The site considered here, on the omega subunit of DNA-directed RNA polymerase from Halobacteroidaceae, poses a problem of mixed charge. One stretch is rich in carboxylates, another in lysines, and only a few aliphatic side chains lie among them. Charged groups are well served by water, so an antibody Fv that covers them must repay the cost of removing it.

Target sequence: MLAGINKDEVLEKCGGSTFIASVIAAKRAREIHQEKNELLDEEEYNGVTPVSKAYEEIIAGKIKPKE

Starting Fv: VH: QVQLQESGPGLVKPSETLSLTCTVSGGSSSFSNYLWGWIRQPPGKGLEWIGSINDSGTTYYNPSLKSRVTISVDTSKNQFSLKMNSMTAADTAVYYCARYKKPYRSGDFLIWYNSIIYWGQGTLVTVSS VL: QSALTQPPSVSGAPGQRVAISCTGSSANIGPDVGVHWYQQLPRTAPKLLIYGNDERPSGVPDRFSGSQSGTSASLVITGLQPEDEADYFCQSYDYNLNGLVFGTGTKVTVL

Computed backbone of the complex, before any changes:
Amino acid sequence: MLAGINKDEVLEKCGGSTFIASVIAAKRAREIHQEKNELLDEEEYNGVTPVSKAYEEIIAGKIKPKE
Amino acid sequence: QVQLQESGPGLVKPSETLSLTCTVSGGSSSFSNYLWGWIRQPPGKGLEWIGSINDSGTTYYNPSLKSRVTISVDTSKNQFSLKMNSMTAADTAVYYCARYKKPYRSGDFLIWYNSIIYWGQGTLVTVSS
Amino acid sequence: QSALTQPPSVSGAPGQRVAISCTGSSANIGPDVGVHWYQQLPRTAPKLLIYGNDERPSGVPDRFSGSQSGTSASLVITGLQPEDEADYFCQSYDYNLNGLVFGTGTKVTVL
Repeated sequence: MLAGINKDEVLEKCGGSTFIASVIAAKRAREIHQEKNELLDEEEYNGVTPVSKAYEEIIAGKIKPKE
Repeated sequence: QVQLQESGPGLVKPSETLSLTCTVSGGSSSFSNYLWGWIRQPPGKGLEWIGSINDSGTTYYNPSLKSRVTISVDTSKNQFSLKMNSMTAADTAVYYCARYKKPYRSGDFLIWYNSIIYWGQGTLVTVSS
Repeated sequence: QSALTQPPSVSGAPGQRVAISCTGSSANIGPDVGVHWYQQLPRTAPKLLIYGNDERPSGVPDRFSGSQSGTSASLVITGLQPEDEADYFCQSYDYNLNGLVFGTGTKVTVL
């Protein structure tokens, strides 16, 4: 479940806001679960859950919050 | 990990049809959730997107080439192909196949995704009498 | 409209800074459209250098950086090295065409 998520990297990508990071990750996780539209290749993910994958996509710079 | 390899003739006569195949191997070779593209580069010049195809056979073409281009996919063989009719000297180029994730827009996020990590090695196609 | 505009060439001495512009239109560069950059060494396929305007893939040195503003993007190389002599291309996406758009290419020469 936990993929060794680096909190500092997540916050950097989300403007330092833990609230924005959590909202974006939750919305992205739902999209991954329903649409199966993962942004990394299967072998690039460390985590297996939609939430862990969402955080990994944020860290990779594949998704960012809108301003 | 994923490898793409172009195959086909290196020489085509004017007015004839170019036929190229890209074979996908290695890693997770699933065609789902990707676009499979053809891109060309005339010698010493820039890159030009020709077109792309998804796993269900939906195609997207450069409008300047659309009238003479057909792209197809055979997921059972892990291949996709390019046919280009009415070749001329101006079509002499290195032809690349490529893979990228399907782009989409979101109301919730900015998505930076349609970059190309995996390219074929390229194959030179010369159009000459 | 069919290509993003780049200068044909830029040059610099080792250690210097060079910048490459990539100019498009509202149809293919903007807030919702990321710009990607490729390095192409002679007789090789392009290699992804920067994606999403400013993200570096693993293994790309931090002397390469990118930015985007308005309908333009920029690639900056600091601490220029002899191995940086190559062609550089920007790439975006046009949602009206559902297709990739490439820049005209820039040759970087290290003096």

All structures and outcomes below are predictions from a structural model, plausible but untested by experiment. Numbering is sequential along each chain and follows no antibody scheme. Binder residues carry the prefix VH or VL, and unprefixed residues belong to the target. Each trial is made from, and compared with, the best design so far, called the template.

In the starting complex, CDR-H3 supplies most of the interface. VH R99 pairs with D41, VH D108 pairs with K27, and VH Y104 hydrogen-bonds to R28 and E31. VH F109 lies against the helix bearing I24, while VH L110 and VH W112 make backbone-to-backbone hydrogen bonds with K64 and K62, respectively.

Against the target, the VH W112Q + VL E55S form is predicted to perform on a par with the template. Glutamine keeps the backbone bond to K62 but gives up the tryptophan's contact with K64. In CDR-L2, serine loses the glutamate's salt bridges to K13 and K64, while a hydrogen bond appears between VH N114 and K62. Either the lost interactions contribute little or the changes offset each other. The starting design remains the template.

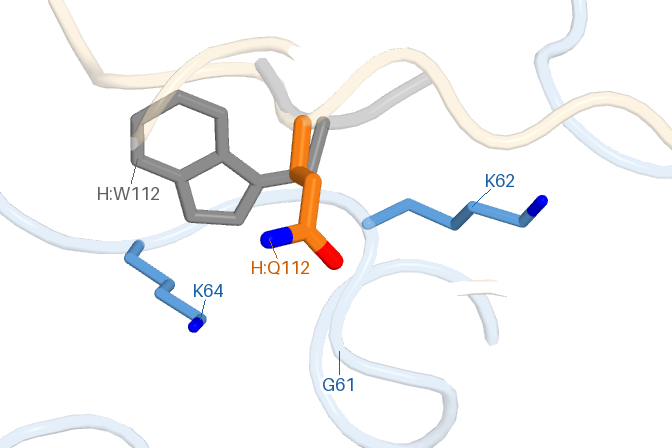
VH W112Q beside G61, K62 and K64, with the old side chain in gray, the new one in orange and target residues in blue. Dashes in these pictures mark polar contacts in a single prediction; only those that persist from model to model count as bonds in the text.

Adding VH W112R + VH I117R to the binder is expected to make binding tighter. VH R112 retains the backbone bond to K62 and now rests against that lysine. Further along CDR-H3, where isoleucine has no steady partner, VH R117 forms salt bridges with D41 and E44, and neighboring VH Y118 gains a hydrogen bond to E43. A long cationic side chain suits this acidic stretch, although the trial cannot divide the credit between the arginines. Both enter the template.

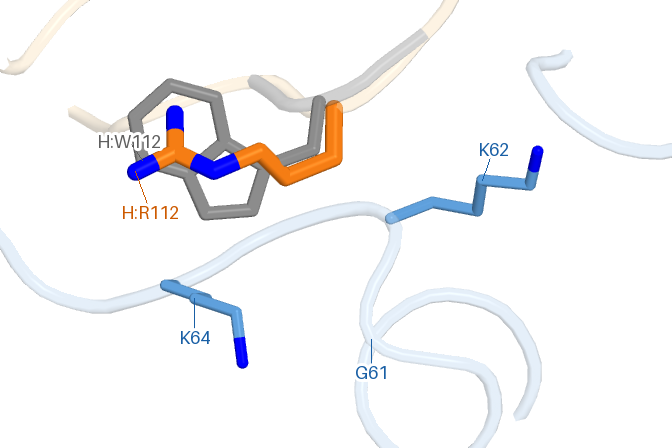
VH W112R with target residues G61, K62 and K64.

The computed result for VH Y34S + VH L110D is far weaker binding. In the template, VH Y34 of CDR-H1 hydrogen-bonds to D41, and VH L110 lies along K64, P65 and K66. The variant cannot be placed reliably on the target, so its contacts are unknown. Serine may be too short to reach D41, and aspartate may be a poor substitute for leucine's nonpolar surface, even near lysines. Neither change is kept.

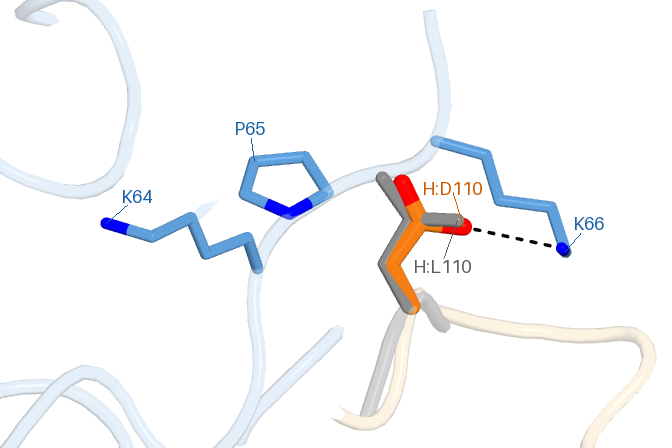
VH L110D with target residues K64, P65 and K66.

Taken as a pair, VH S28R + VH I111D appears to disfavor binding in the model. The CDR-H1 arginine turns serine's hydrogen bond with E42 into a salt bridge, but aspartate abandons isoleucine's contact with L39 and only grazes K62. Elsewhere, the hydrogen bonds from VH Y104 to target R28 and from VH S106 to K66 disappear. Trading hydrophobic contact for a carboxylate plausibly unsettles CDR-H3, though neither change is isolated. The template stands.

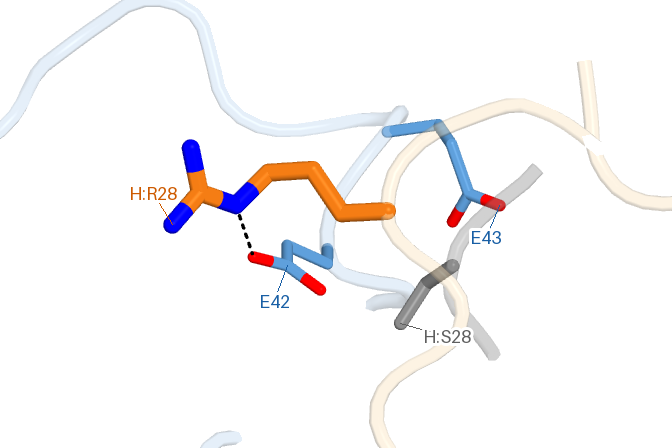
VH S28R near target residues E42 and E43.

The VH S28I form is predicted to perform about as well as the template. Isoleucine cannot reproduce the serine's hydrogen bond to E42 and finds no lasting contact of its own, and VH Y104 again loses its bond to target R28. Neither bond therefore seems decisive, which points tentatively to VH I111D as the liability in the preceding trial. Serine stays.

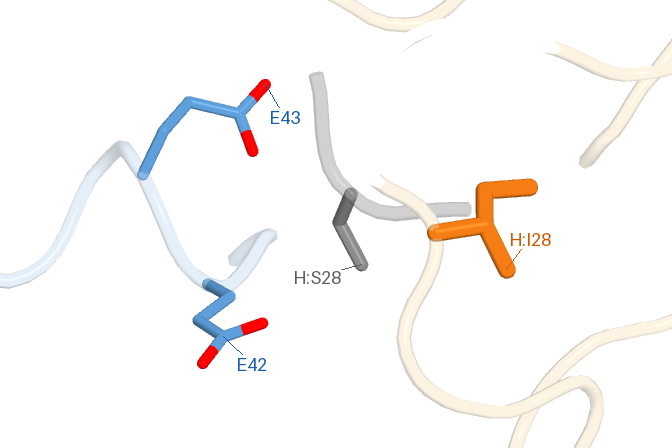
VH S28I near target residues E42 and E43.

Introducing VH F109L is expected to weaken binding. In the template, the phenyl ring touches R28 and I63. Leucine instead meets I24 and R28, and VH I111 takes up contact with I63. The smaller side chain may fit the space between the target's helix and its C-terminal loop less well, but the contacts alone do not explain the loss. Phenylalanine is retained.

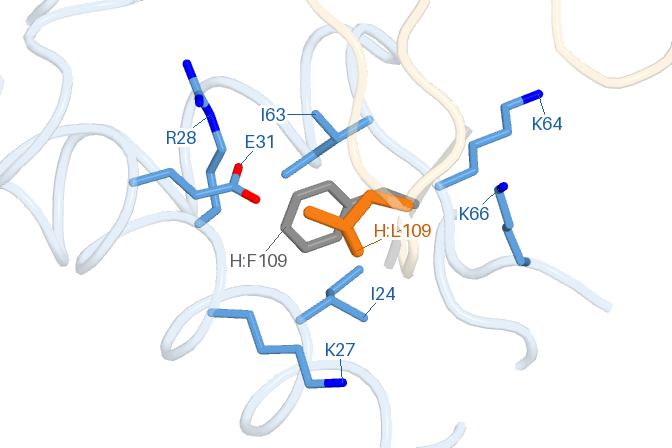
VH F109L among target residues including I24, K27, R28 and I63.

For VH Y113T + VL E55Q, the computation gives tighter binding. Threonine settles against L39, which the larger tyrosine only brushes. Glutamine replaces the glutamate's salt bridges to K13 and K64 with a hydrogen bond to K13 and stays against G61. A compact residue may fit better beside L39, and a neutral amide costs less to desolvate than a carboxylate. Either could account for the gain, and both changes are carried forward.

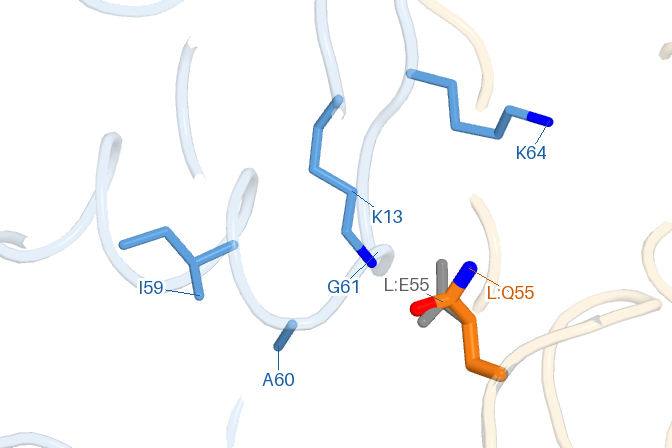
VL E55Q with target residues including K13, G61 and K64.

Taken together, VH R99Y + VH R112Y appears to reduce predicted affinity. VH Y99 has no steady contact, whereas the arginine bridges to D41 and E43. VH Y112 keeps the backbone bond to K62, with its packing shifted to K64. Removing a cation from the acidic stretch is a likely cost, which a new hydrogen bond from VH Y118 to D41 seems not to repay, but the second tyrosine may share the blame. Both arginines stay.

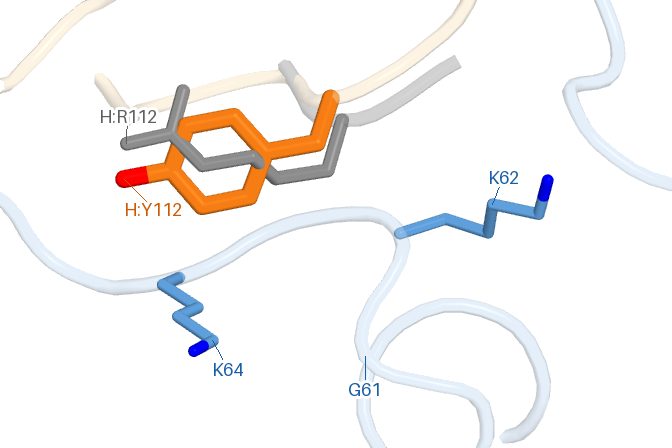
VH R112Y with target residues G61, K62 and K64.

Against the target, the VH N114G form is predicted to outperform the template. Neither asparagine nor glycine makes steady contact from this CDR-H3 position. Adjacent VH T113 gains contact with K62, while VH Y34 loses its hydrogen bond to D41. The benefit is presumably indirect: glycine allows backbone angles that other residues resist, and may let the loop seat with less strain. The change joins the template.

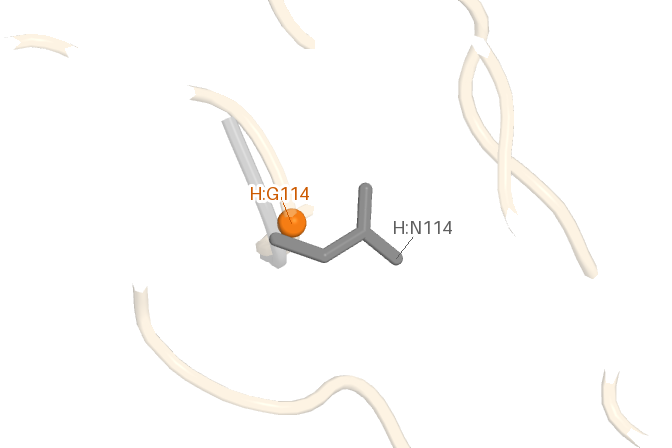
VH N114G, with no target residue close enough to be drawn.

Adding VH N33G + VH S115T should, by prediction, make binding weaker. The CDR-H1 asparagine lies against N37 and hydrogen-bonds to E38, and glycine does neither. Threonine, like the serine it replaces, scarcely reaches K62, but nearby VH R112 and VH T113 lose their contacts with K64 and K62, respectively. The missing amide or a disturbed CDR-H3 could be responsible, despite a new salt bridge from VH R117 to E43. The pair is set aside.

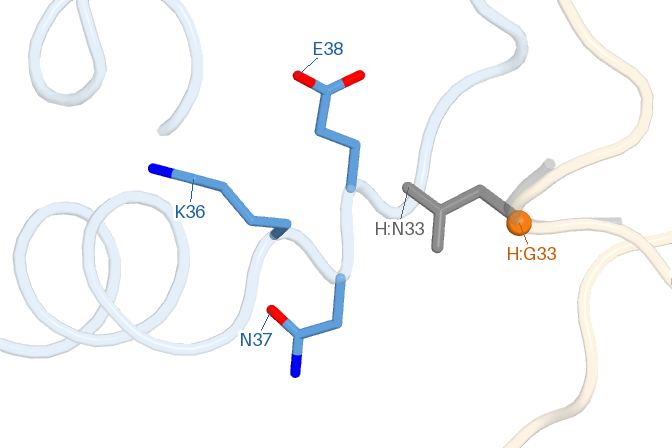
VH N33G beside target residues K36, N37 and E38.

Computed binding for VH L110Y is essentially unaltered. Tyrosine preserves both the backbone bond to K64 and leucine's contact with K66. A main-chain bond needs no particular side chain, and the ring apparently serves about as well as leucine against the lysine. The template keeps leucine.

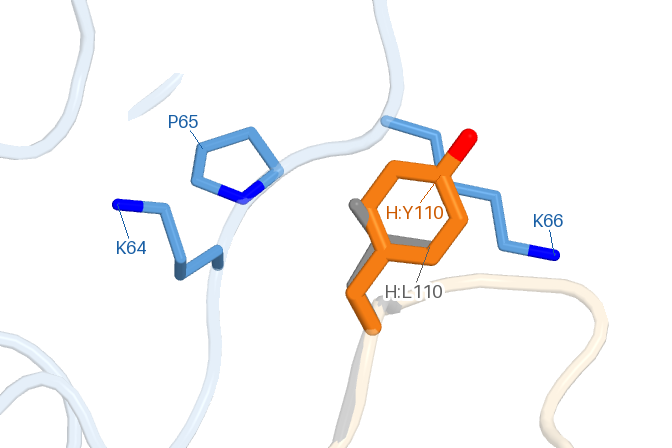
VH L110Y with target residues K64, P65 and K66.

Taken on its own, VH Y118V appears binding-neutral in the model. Valine, at the end of CDR-H3, loses tyrosine's hydrogen bond to E43 and only skims D41 and E43. VH R117, however, comes to lie against both and adds a salt bridge to E43, which may compensate. The change is not adopted.

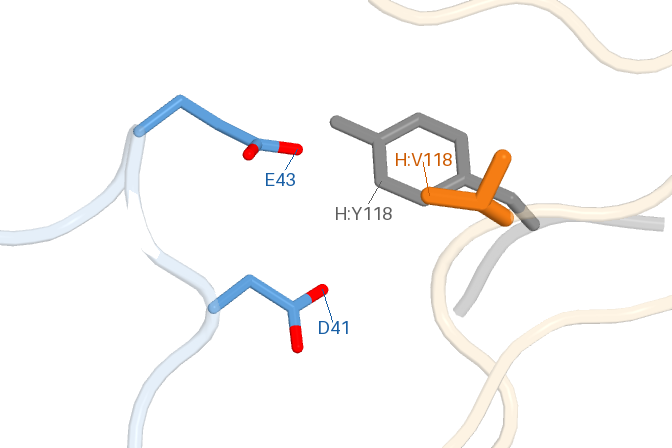
VH Y118V near target residues D41 and E43.

The VH S28G + VH F109I form is predicted to match the template. Glycine removes only a marginal contact with E42. Phenylalanine in this template touches I24, K27, R28 and E31, whereas isoleucine touches I24, R28 and I63, and VH D108 gains a backbone bond to K66. An aromatic ring thus seems dispensable in this setting. The contrast with leucine may reflect side-chain shape, the accompanying glycine or the altered template. Neither change is kept.

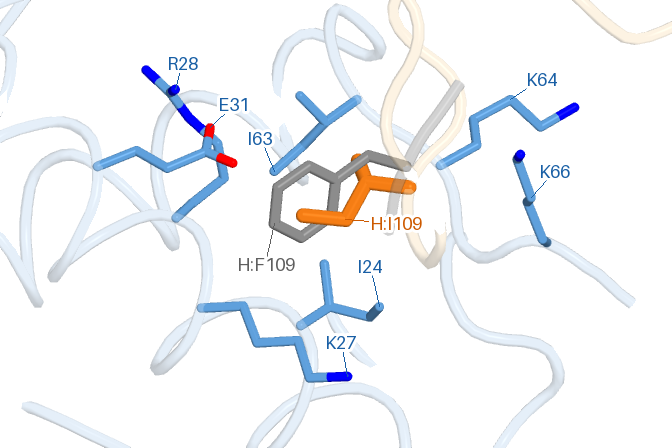
VH F109I among target residues including I24, K27, R28, E31 and I63.

Introducing VH K101L + VH Y118N is expected to loosen binding. The CDR-H3 lysine hydrogen-bonds to the backbone of E38 and L40; leucine touches L39 and L40 but has no side-chain donor. Asparagine loses the tyrosine's bond to E43. Since valine forfeits that same bond without evident cost, removal of the lysine is the likelier cause, although asparagine is not tested alone. The template is unchanged.

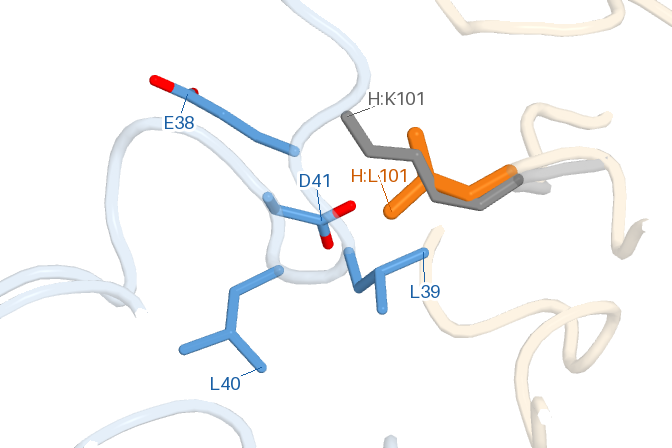
VH K101L beside target residues E38, L39, L40 and D41.

For VH S28N + VH F109W, computed binding is about the same. Asparagine makes a hydrogen bond to E42, which serine here hardly reaches. Tryptophan keeps the contacts with K27, R28 and E31 and exchanges I24 for I63. The surface apparently accommodates a larger ring, but the pair brings no clear benefit and is not carried forward.

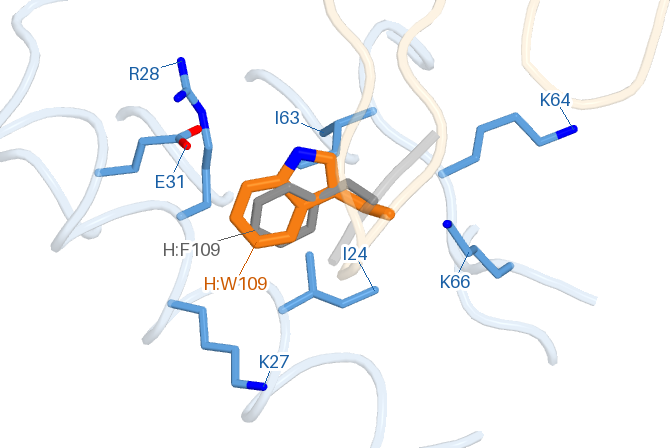
VH F109W among target residues including I24, K27, R28, E31 and I63.

In combination, VH L110F + VH R117I appears neutral for predicted binding. Phenylalanine reproduces leucine's backbone bond to K64 and its contact with K66. The return to isoleucine removes the salt bridges to D41 and E44, and VH Y118 loses its bond to E43. The contacts do not explain why this costs so little. The ring may compensate, or the earlier gain from the paired arginines may owe less to VH R117 than its salt bridges suggest. The template stands.

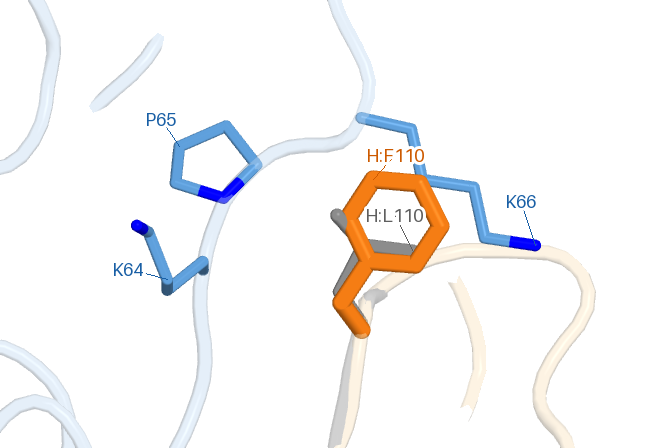
VH L110F with target residues K64, P65 and K66.

Against the target, the VH L110N + VH T113Y form is predicted to perform far worse than the template. No dependable complex emerges, so only the former contacts are known: leucine with K64 and K66, and threonine with L39 and K62. VH Y113 is tolerated in earlier templates, albeit in a different loop sequence. Asparagine resembles the aspartate of the other severe loss, which suggests, without isolating the cause, that short polar side chains suit VH position 110 badly. Both changes are discarded.

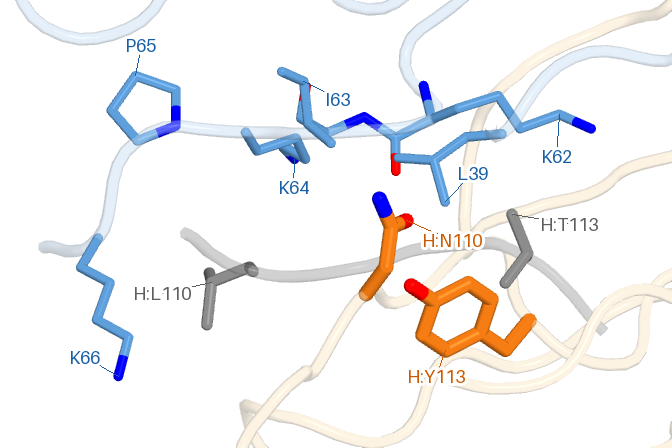
VH L110N + VH T113Y laid onto the template's pose, with target residues L39 and K62 through K66.

Adding VH L110R is expected to make no appreciable difference to binding. Arginine keeps the backbone bond to K64 and lies along K64 and K66, although its charge comes close to that of K66. Its methylene chain may stand in for leucine, implying that the position needs some hydrocarbon surface but can tolerate a charge at the tip. Leucine remains.

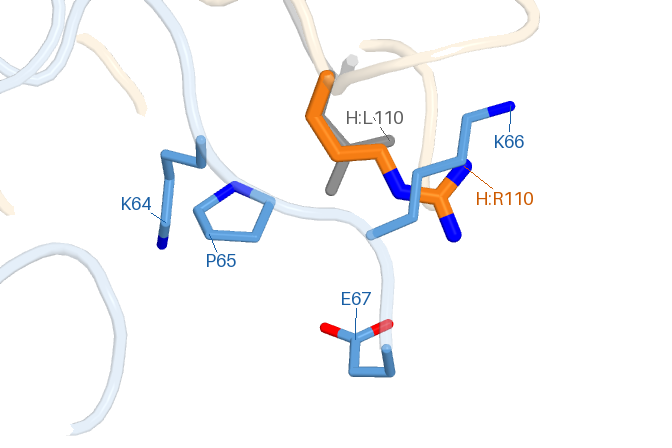
VH L110R with target residues K64, P65, K66 and E67.

The best design overall carries VH W112R + VH Y113T + VH N114G + VH I117R + VL E55Q. It is predicted to bind far better than the starting Fv, and its interface is modelled with confidence.

Final Fv: VH: QVQLQESGPGLVKPSETLSLTCTVSGGSSSFSNYLWGWIRQPPGKGLEWIGSINDSGTTYYNPSLKSRVTISVDTSKNQFSLKMNSMTAADTAVYYCARYKKPYRSGDFLIRTGSIRYWGQGTLVTVSS VL: QSALTQPPSVSGAPGQRVAISCTGSSANIGPDVGVHWYQQLPRTAPKLLIYGNDQRPSGVPDRFSGSQSGTSASLVITGLQPEDEADYFCQSYDYNLNGLVFGTGTKVTVL

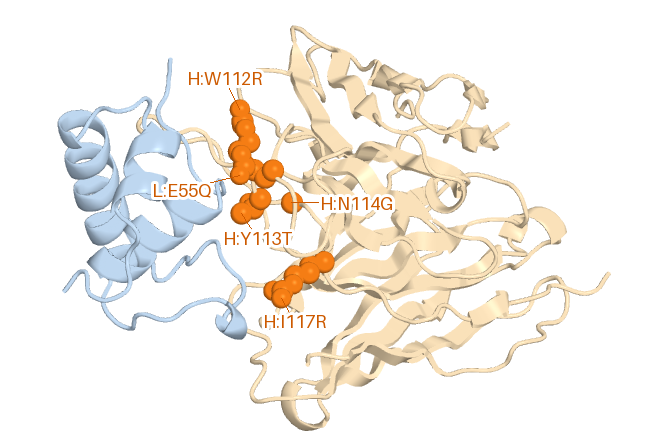
The whole final complex, with the target in pale blue, the binder in pale orange and the side chains that differ from the start as orange spheres.

The predictions favor a CDR-H3 that pairs its backbone with K62 and K64 while presenting cations and hydrogen-bond donors to the stretch from E38 to E44. VH R99 and VH K101, along with VH N33 in CDR-H1, seem worth preserving, although each is removed only in a paired trial. VH R112 and VH R117 are favored together, with the need for the latter less certain. VH Y104 and VH D108 provide polar contacts with the target's helix but are never varied.

Among the nonpolar contacts, the predictions favor phenylalanine at VH 109, with isoleucine or tryptophan tolerated in paired trials, and leucine, an aromatic residue or arginine at VH 110. Beside L39 they favor hydrophobic VH I111 and compact VH T113, the latter in company with neutral VL Q55, and glycine is preferred at VH 114. VH positions 28 and 118 allow some latitude. The model argues against leucine at VH 109 and, with the caution owed to paired changes, against aspartate at VH 111 and especially aspartate or asparagine at VH 110.